Side-chain replacements in a minibinder for heat shock 70 kDa protein 7

The starting design is a 72-residue minibinder that rests its first two helices against heat shock 70 kDa protein 7 from Hyalella azteca. Nothing here is measured in a lab: structures and outcomes alike are computed predictions.

Target, possibly a single domain: MASMNLAPPPEGGGRPRPAAIGIDFGTSKCCVAAVHDGRVDVLENELGQRTTPSCVAFNSQQRLVGSDALDQAVVNCANTVHAVKSFLGRTYNEVKDMSSLCRIQQTYIDSKFEYVVQYKNQIRWLRPEQVAAMLLGKMKDIAESSLGCPVDRAVISVPASFGNAQRLAVKYAAQVAGLEVLELINETTAAGVAFADNRTVKTPCGYRGGGFRGG

Starting design: MDAEDIIWFLFEERGRENVSIEDVRKAFKYFLNLSKEDEDKLFSEFSDEDLRSMSTDELVEKFEKVLKEIKK

Structure prediction before any mutation:
């Protein structure tokens, strides 16, 4: 939006720094939160929902991300990518037995793989990192719409089991989406309190008991 | 994953005017696993001005030409 006249950045570098956002990059759903004055707010997407499906789809007209992608997945299963988190930073041999209705193709030179999709009547090959970037970009857009200001810094939760290859893949995906990753934090240590303590944001999704633990 | 795929994706996702040569360098480093020497040689041939002034086809062709020379 070139002419949007939000409160302009203060001239001399005193621009209000957007709160660091927290992204829960889940296998089935993503969630984003921001910090305002010491509070952590889970942000709603354009549908008023606090979570967004981790789903990207391609058709002859456009690319769909989130709920719109999930809504058409049954009739377009070959070009709908689910659960990209499970595929990030992995070799073909690590994923070849995993379920995926979207075709994957081995790239022998580097032991990696690519999704094969039909997009705008052309075949496109996409690495998992590229699909993840589309999801992280959606989460960034949700945050920017909710906050009314640019957002460029994030803390992202990842499984403790993620190794170096998976963590590098998440960092690259975030960078493509226009996000500087301040920290990757383990999901098991990212219970809302620990996440908020480190970056003044809470884990965006997860258990939200009203002060109780049910189990 | 080749030079054309990498450049196409960056332009598609970010918008061409928002892509810097440093963005392209990072993508090539990540996806093509170039040695530091090869990376430096490749990107000594390009600038942000090339991204703005060349057509996408011309840009891809230039990257592919230099990559071919480096691999020889």
């Amino acid at each position: 939006m070139a002419s949007m006249n939000l409160a302009p950045p203060p001239e001399g570098g005193g621009r209000p720094r957007p709160a660091a956002i927290g992204i829960d990059f889940g296998t089935s759903k993503c969630c984003v939160a921001a910090v305002h004055d010491g509070r952590v707010d889970v942000l709603e997407n354009e549908l008023g929902q606090r979570t967004t499906p981790s789903c990207v789809a391609f058709n002859s007209q456009q690319r769909l991300v989130g709920s719109d992608a999930l809504d058409q997945a049954v009739v377009n299963c070959a070009n709908t990518v689910h659960a990209v988190k499970s595929f990030l930073g992995r070799t073909y041999n690590e994923v070849k037995d995993m379920s995926s209705l979207c075709r994957i193709q081995q790239t022998y030179i580097d032991s990696k793989f690519e999704y094969v999709v039909q997009y705008k009547n052309q075949i496109r090959w996409l690495r998992p990192e590229q699909v993840a970037a589309m999801l992280l970009g959606k989460m960034k857009d949700i945050a920017e719409s909710s906050l009314g200001c640019p957002v460029d810094r994030a803390v992202i939760s990842v499984p403790a089991s993620f190794g170096n290859a998976q963590r590098l893949a998440v960092k690259y995906a975030a960078q493509v989406a226009g996000l500087e990753v301040l920290e990757l934090i383990n999901e098991t240590t990212a219970a809302g309190v620990a996440f908020a303590d480190n970056r003044t944001v809470k884990t965006p999704c997860g258990y939200r008991g009203g002060g109780f633990r049910g189990g | 994953m080749d030079a054309e795929d990498i450049i196409w994706f960056l332009f598609e996702e970010r918008g061409r005017e928002n892509v810097s040569i440093e963005d392209v360098r990072k993508a090539f480093k990540y996806f093509l696993n170039l040695s530091k020497e090869d990376e430096d040689k490749l990107f000594s041939e390009f600038s942000d001005e090339d991204l703005r002034s060349m057509s996408t086809d011309e840009l891809v062709e230039k990257f592919e030409k230099v990559l071919k020379e480096i691999k020889k």

Binder helix 1 lays Trp8 against target Tyr119 and Arg124, and Phe9 against a largely nonpolar patch that includes Met134 and Val176. Helix 2 lies over target Tyr172 and Gln175. Each variant is built from and compared with the reference, the best design so far.

1. What do M1Y and F31D do together? Binder Met1 touches target Glu114 and Arg127, with a backbone hydrogen bond to the former, while Phe31 in helix 2 lies against target Arg127, Gln130 and Tyr172. The variant underperforms in silico and is dropped. Tyr1 finds no lasting partner, and although Asp31 forms a salt bridge with Arg127, helix 2 loses contacts with target Glu129, Tyr172 and Gln175. The new charge pair may not repay that wider loosening.

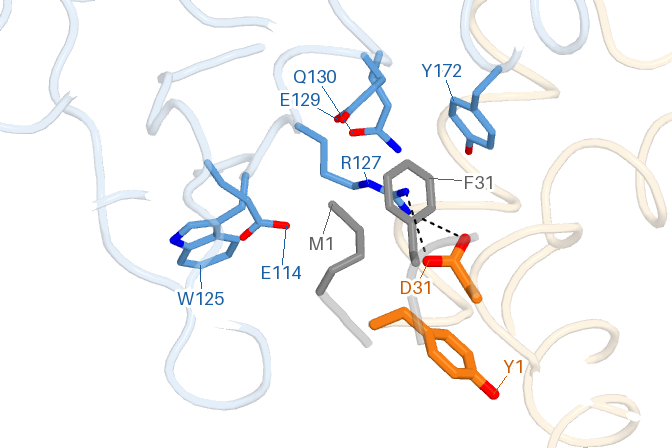
F31D and M1Y near target Glu114, Arg127 and Tyr172, with old side chains gray, new ones orange and target residues blue. Throughout, dashed lines are the polar contacts of just the one model drawn; the description keeps to bonds found in a majority of the models.

2. How does helix 1 take D5I and E12Y? Binder Asp5 only grazes target Trp125 and Gln130, whereas Glu12 rests on target Tyr119 and hydrogen-bonds to it. This pair comes out far behind in the prediction, so the reference stands. The binder cannot be placed reliably, which leaves no new contacts to explain the result.

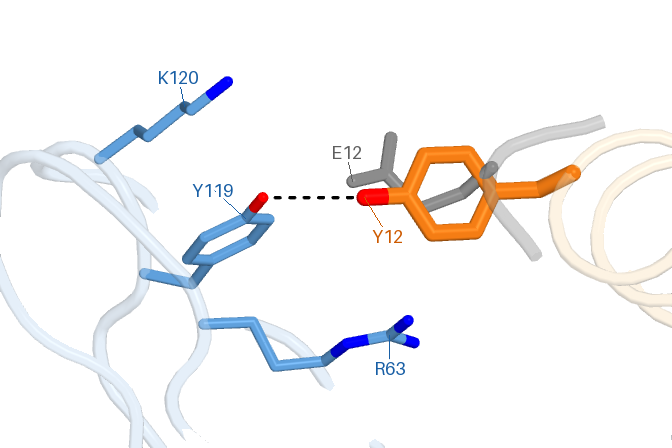
E12Y beside target Arg63, Tyr119 and Lys120.

3. What follows from E13L and K26L? Binder Glu13 in helix 1 makes a salt bridge with target Arg63 and touches Met134; Lys26 in helix 2 meets target Gln175. The variant outperforms the reference in silico and takes its place. Leu13 nestles against target Ala133, Met134 and Val176, Leu26 adds target Tyr172, and binder Glu12 takes over the bridge to Arg63. Leucine probably suits these surfaces because, unlike a charged group, it sheds water cheaply.

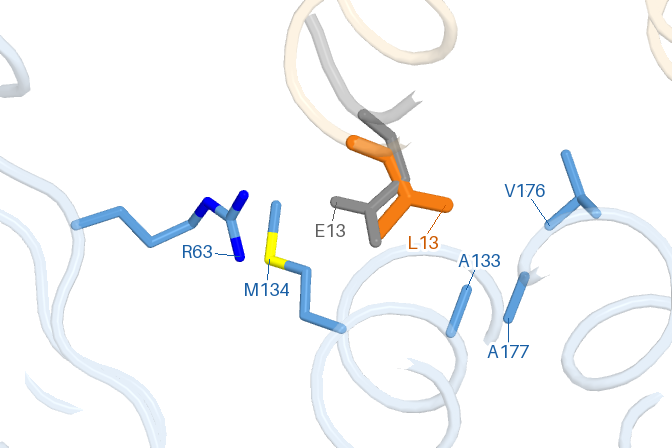
E13L among target Arg63, Ala133, Met134 and Val176.

4. Where do F9V and F31N leave the design? Binder Phe9 now touches target Gln130 and Met134, and Phe31 covers target Arg127, Gln130 and Tyr172. The replacements are expected to hurt greatly and are not kept. Val9 reaches only Gln130, Asn31 hydrogen-bonds to Tyr172, and binder Leu10 and Leu26 lose some packing. Removing both rings likely leaves the interface poorly filled.

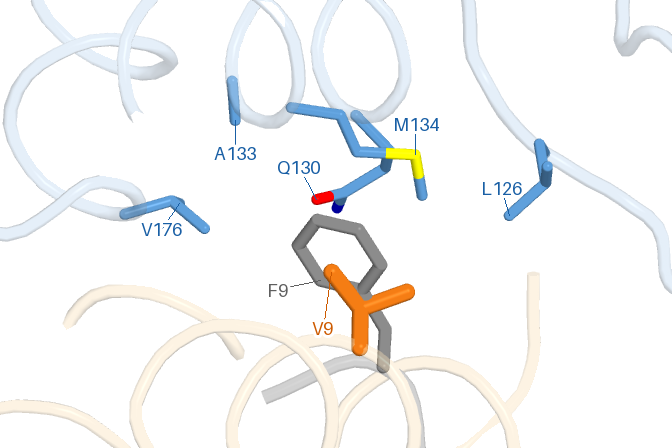
F9V facing target Gln130, Met134 and Val176.

5. What about F9I with Y30Q? Binder Phe9 sits on target Gln130 and Met134, while Tyr30 in helix 2 lies against target Tyr172 and hydrogen-bonds to Glu129. In the prediction the variant comes out behind, and the reference stays. Ile9 keeps both partners and adds target Val176, but Gln30 touches only target Gln175, and binder Leu26 and Ala27 leave Tyr172. Uncovering that ring is a plausible cause.

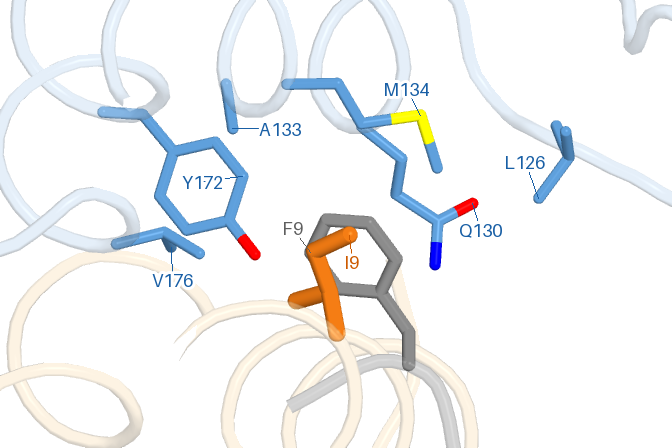
F9I with target Gln130, Met134, Tyr172 and Val176.

6. How does helix 2 respond to L26W and A27Y? Binder Leu26 and Ala27 both touch target Tyr172, and Leu26 also meets target Gln175. The variant underperforms badly in silico and is set aside. Trp26 merely brushes Gln175, Tyr27 lies on target Gln130 and Val176, and binder Phe31 loses Tyr172. The added bulk may keep the helix from seating closely.

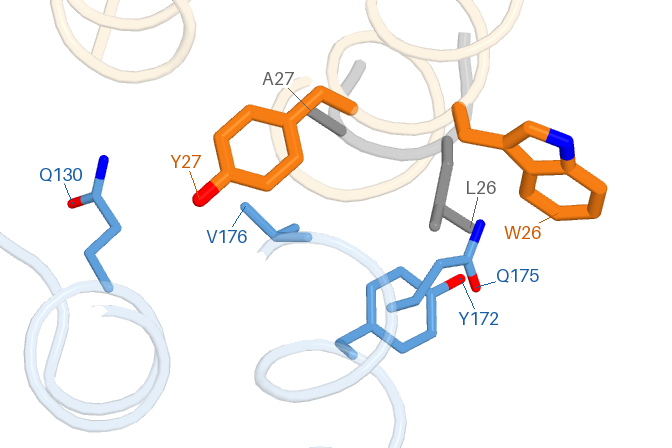
L26W and A27Y near target Gln130, Tyr172, Gln175 and Val176.

7. What is the effect of L10F and Y30F? Binder Leu10 in helix 1 touches target Val176; Tyr30 spans target Tyr172 and Glu129, hydrogen-bonding to the latter. The pair falls far behind in the prediction and is discarded. Both new rings keep the old packing, and Phe30 adds target Ala169 but lacks the hydroxyl for the Glu129 bond. Binder Glu12 loses its backbone bond to target Arg63, and binder Arg14 slips off target Ala177, so a disturbed helix 1 could also be responsible.

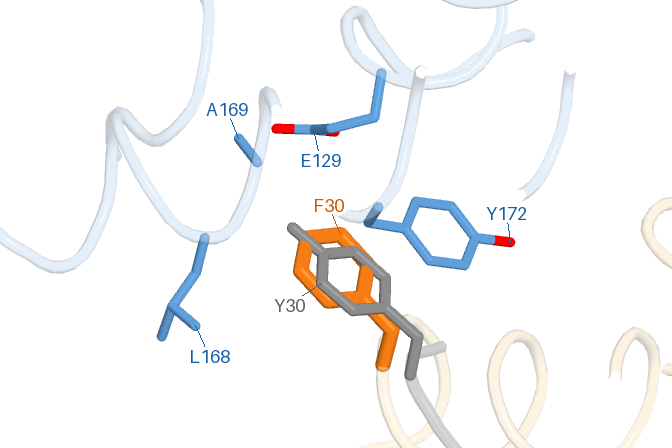
Y30F beside target Glu129, Ala169 and Tyr172.

8. How do F9L and Y30I compare with the reference? There, binder Phe9 contacts target Gln130 and Met134, and Tyr30 contacts target Glu129 and Tyr172. These replacements are expected to hurt severely, and neither is retained. Leu9 trades Met134 for target Val176, Ile30 keeps only Tyr172, and binder Leu26 and Ala27 come away from it. Nonpolar character alone apparently cannot substitute for this pair of broad, flat rings.

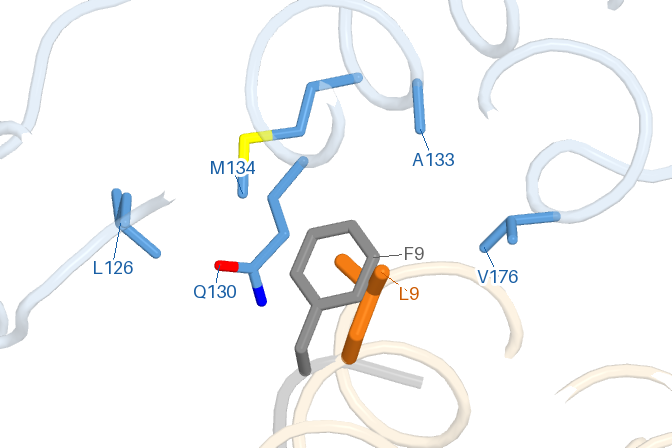
F9L facing target Gln130, Met134 and Val176.

9. What happens with D5N and D23Q? Neither binder Asp5 in helix 1 nor Asp23 in helix 2 has a consistent target partner. The variant comes out ahead in the prediction and becomes the reference. Asn5 hydrogen-bonds to target Gln130 and the Trp125 backbone, Gln23 bonds to the backbone of target Gln175 and Val176, and binder Glu4 gains a salt bridge with target Arg124. Amides can donate hydrogen bonds where carboxylates cannot, which may explain the joint gain.

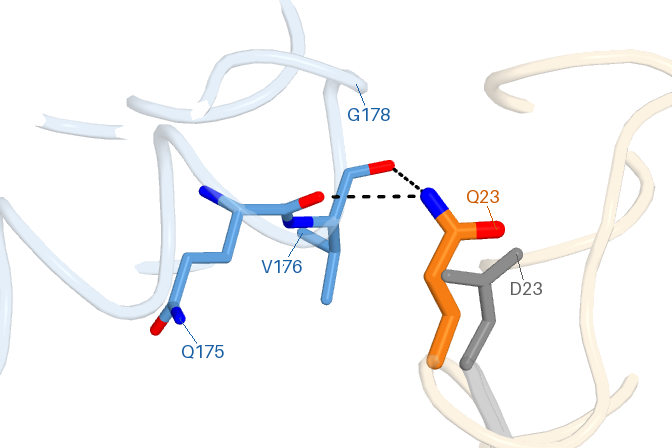
D23Q near target Gln175, Val176 and Gly178.

10. What comes of E12N and L13I? Binder Glu12 bonds to target Arg63 and Tyr119, and Leu13 sits against target Ala133, Met134 and Val176. In silico the variant underperforms by a wide margin, leaving the reference in place. Asn12 scarcely reaches either partner, and Ile13 loses Val176. The shorter, uncharged asparagine probably costs a polar anchor, though isoleucine's different branching may contribute.

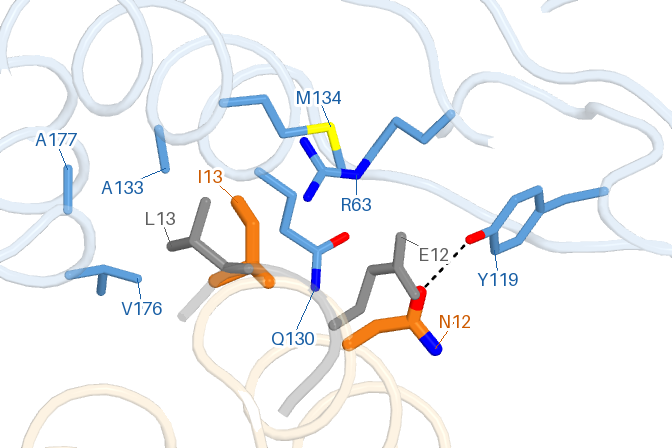
L13I and E12N among target Arg63, Tyr119, Met134 and Val176.

11. How do L26I and F31T fare? Binder Leu26 touches target Tyr172 and Gln175, and Phe31 touches target Arg127, Gln130 and Tyr172. The prediction puts the variant about level with the reference, which is kept. Ile26 preserves leucine's contacts, Thr31 only skims Tyr172, and binder Tyr30 loses its hydrogen bond to target Glu129. Neither that bond nor the ring at position 31 seems indispensable in this setting.

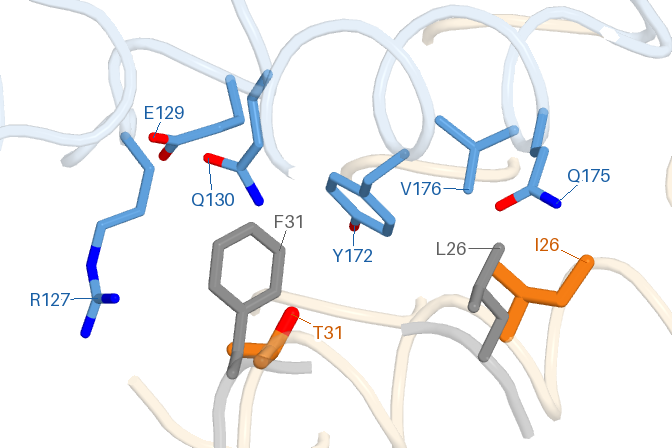
L26I and F31T near target Arg127, Gln130, Tyr172 and Gln175.

12. What do E4Y and L26S bring? Binder Glu4 in helix 1 pairs with target Arg124, while Leu26 lies across target Tyr172 and Gln175. Together they are expected to hurt, so both are dropped. Tyr4 hardly meets Arg124, and Ser26 hydrogen-bonds to Gln175 but leaves Tyr172. A small polar group may be a poor exchange for leucine's packing, although the lost salt bridge clouds the comparison.

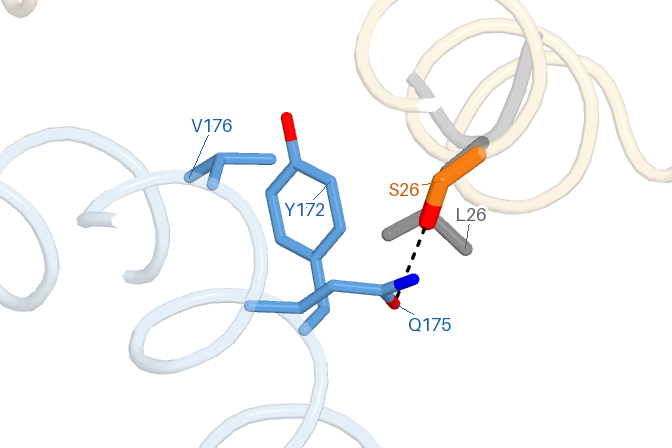
L26S beside target Tyr172, Gln175 and Val176.

13. Where do A27S and D48Q lead? Binder Ala27 rests on target Tyr172, and Asp48 in helix 4 has no regular contact with the target. Outperforming the reference in silico, this variant is carried forward. Ser27 keeps the packing and adds a hydrogen bond to Tyr172, while binder Tyr30 gains target Ala169. Gln48 also lacks a partner, so the serine is the likelier cause, though it is not tested alone.

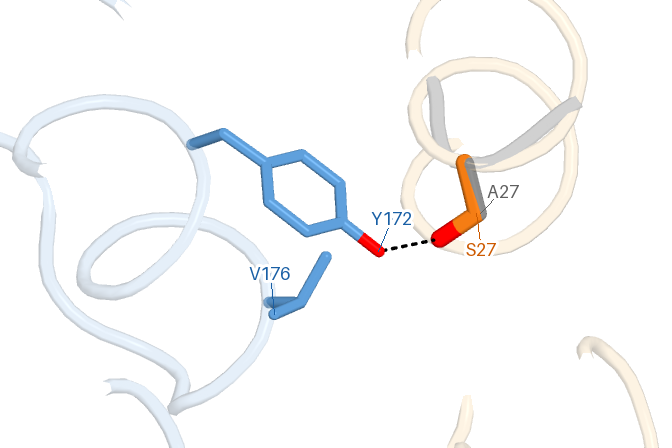
A27S next to target Tyr172 and Val176.

14. What results from E4R and L13F? Binder Glu4 bridges to target Arg124, and Leu13 covers target Ala133, Met134 and Val176. The pair is expected to make little difference, and the reference is unchanged. Arg4 holds no partner, Phe13 exchanges Val176 for target Ala177, binder Phe9 loses some packing, and binder Glu12 gains a salt bridge with target Lys120. Gains and losses may roughly cancel.

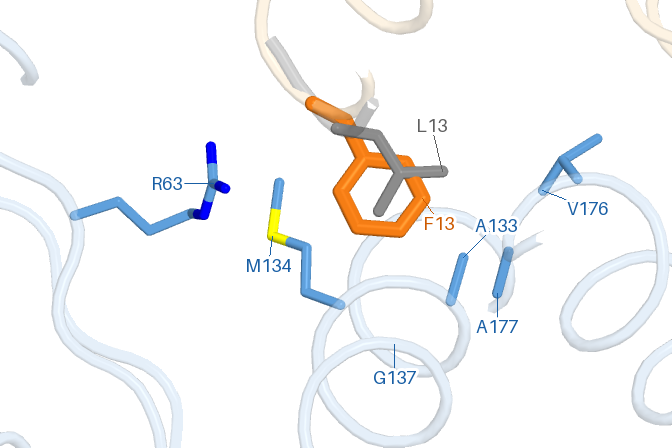
L13F among target Ala133, Met134, Val176 and Ala177.

15. How does the design take E4L and S27V? Binder Glu4 pairs with target Arg124, and Ser27 both touches and hydrogen-bonds to target Tyr172. The variant comes out far behind in the prediction and is not adopted. Leu4 makes no lasting contact, and Val27 moves to target Val176, which loses its packing with binder Leu10 and Gln23. A branched side chain at position 27 probably crowds its neighbours, though the replacement at 4 may share the cost.

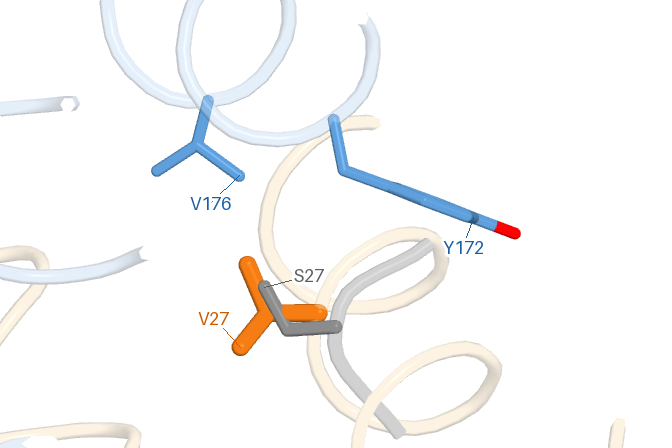
S27V next to target Tyr172 and Val176.

The best design overall is variant 13, carrying D5N, E13L, D23Q, K26L, A27S and D48Q. It far outperforms the starting design in silico, and its interface is predicted with confidence.

Final design: MDAENIIWFLFELRGRENVSIEQVRLSFKYFLNLSKEDEDKLFSEFSQEDLRSMSTDELVEKFEKVLKEIKK

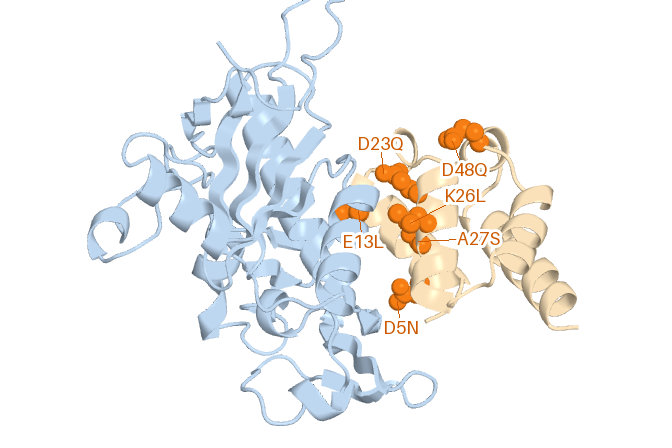
The final complex, with the target pale blue, the binder pale orange and side chains that differ from the start as orange spheres.

On this target, the predictions favor nonpolar cover for Ala133, Met134 and Val176, supplied by binder Phe9, Leu10 and Leu13, with phenylalanine apparently tolerated at 13. Around target Tyr172, they favor leucine or isoleucine at binder position 26, a small residue such as serine at 27 and tyrosine at 30; position 31 looks less demanding. At the edges, they prefer binder Glu12 for target Arg63 and Tyr119, and amides at binder positions 5 and 23 that reach the target's backbone.

Because the replacements come in pairs, these preferences remain inferences. With that caution, the predictions argue against shrinking binder Phe9, replacing Glu12 or Tyr30, putting aspartate or asparagine at 31, using tryptophan or serine at 26, and adding bulk at 27.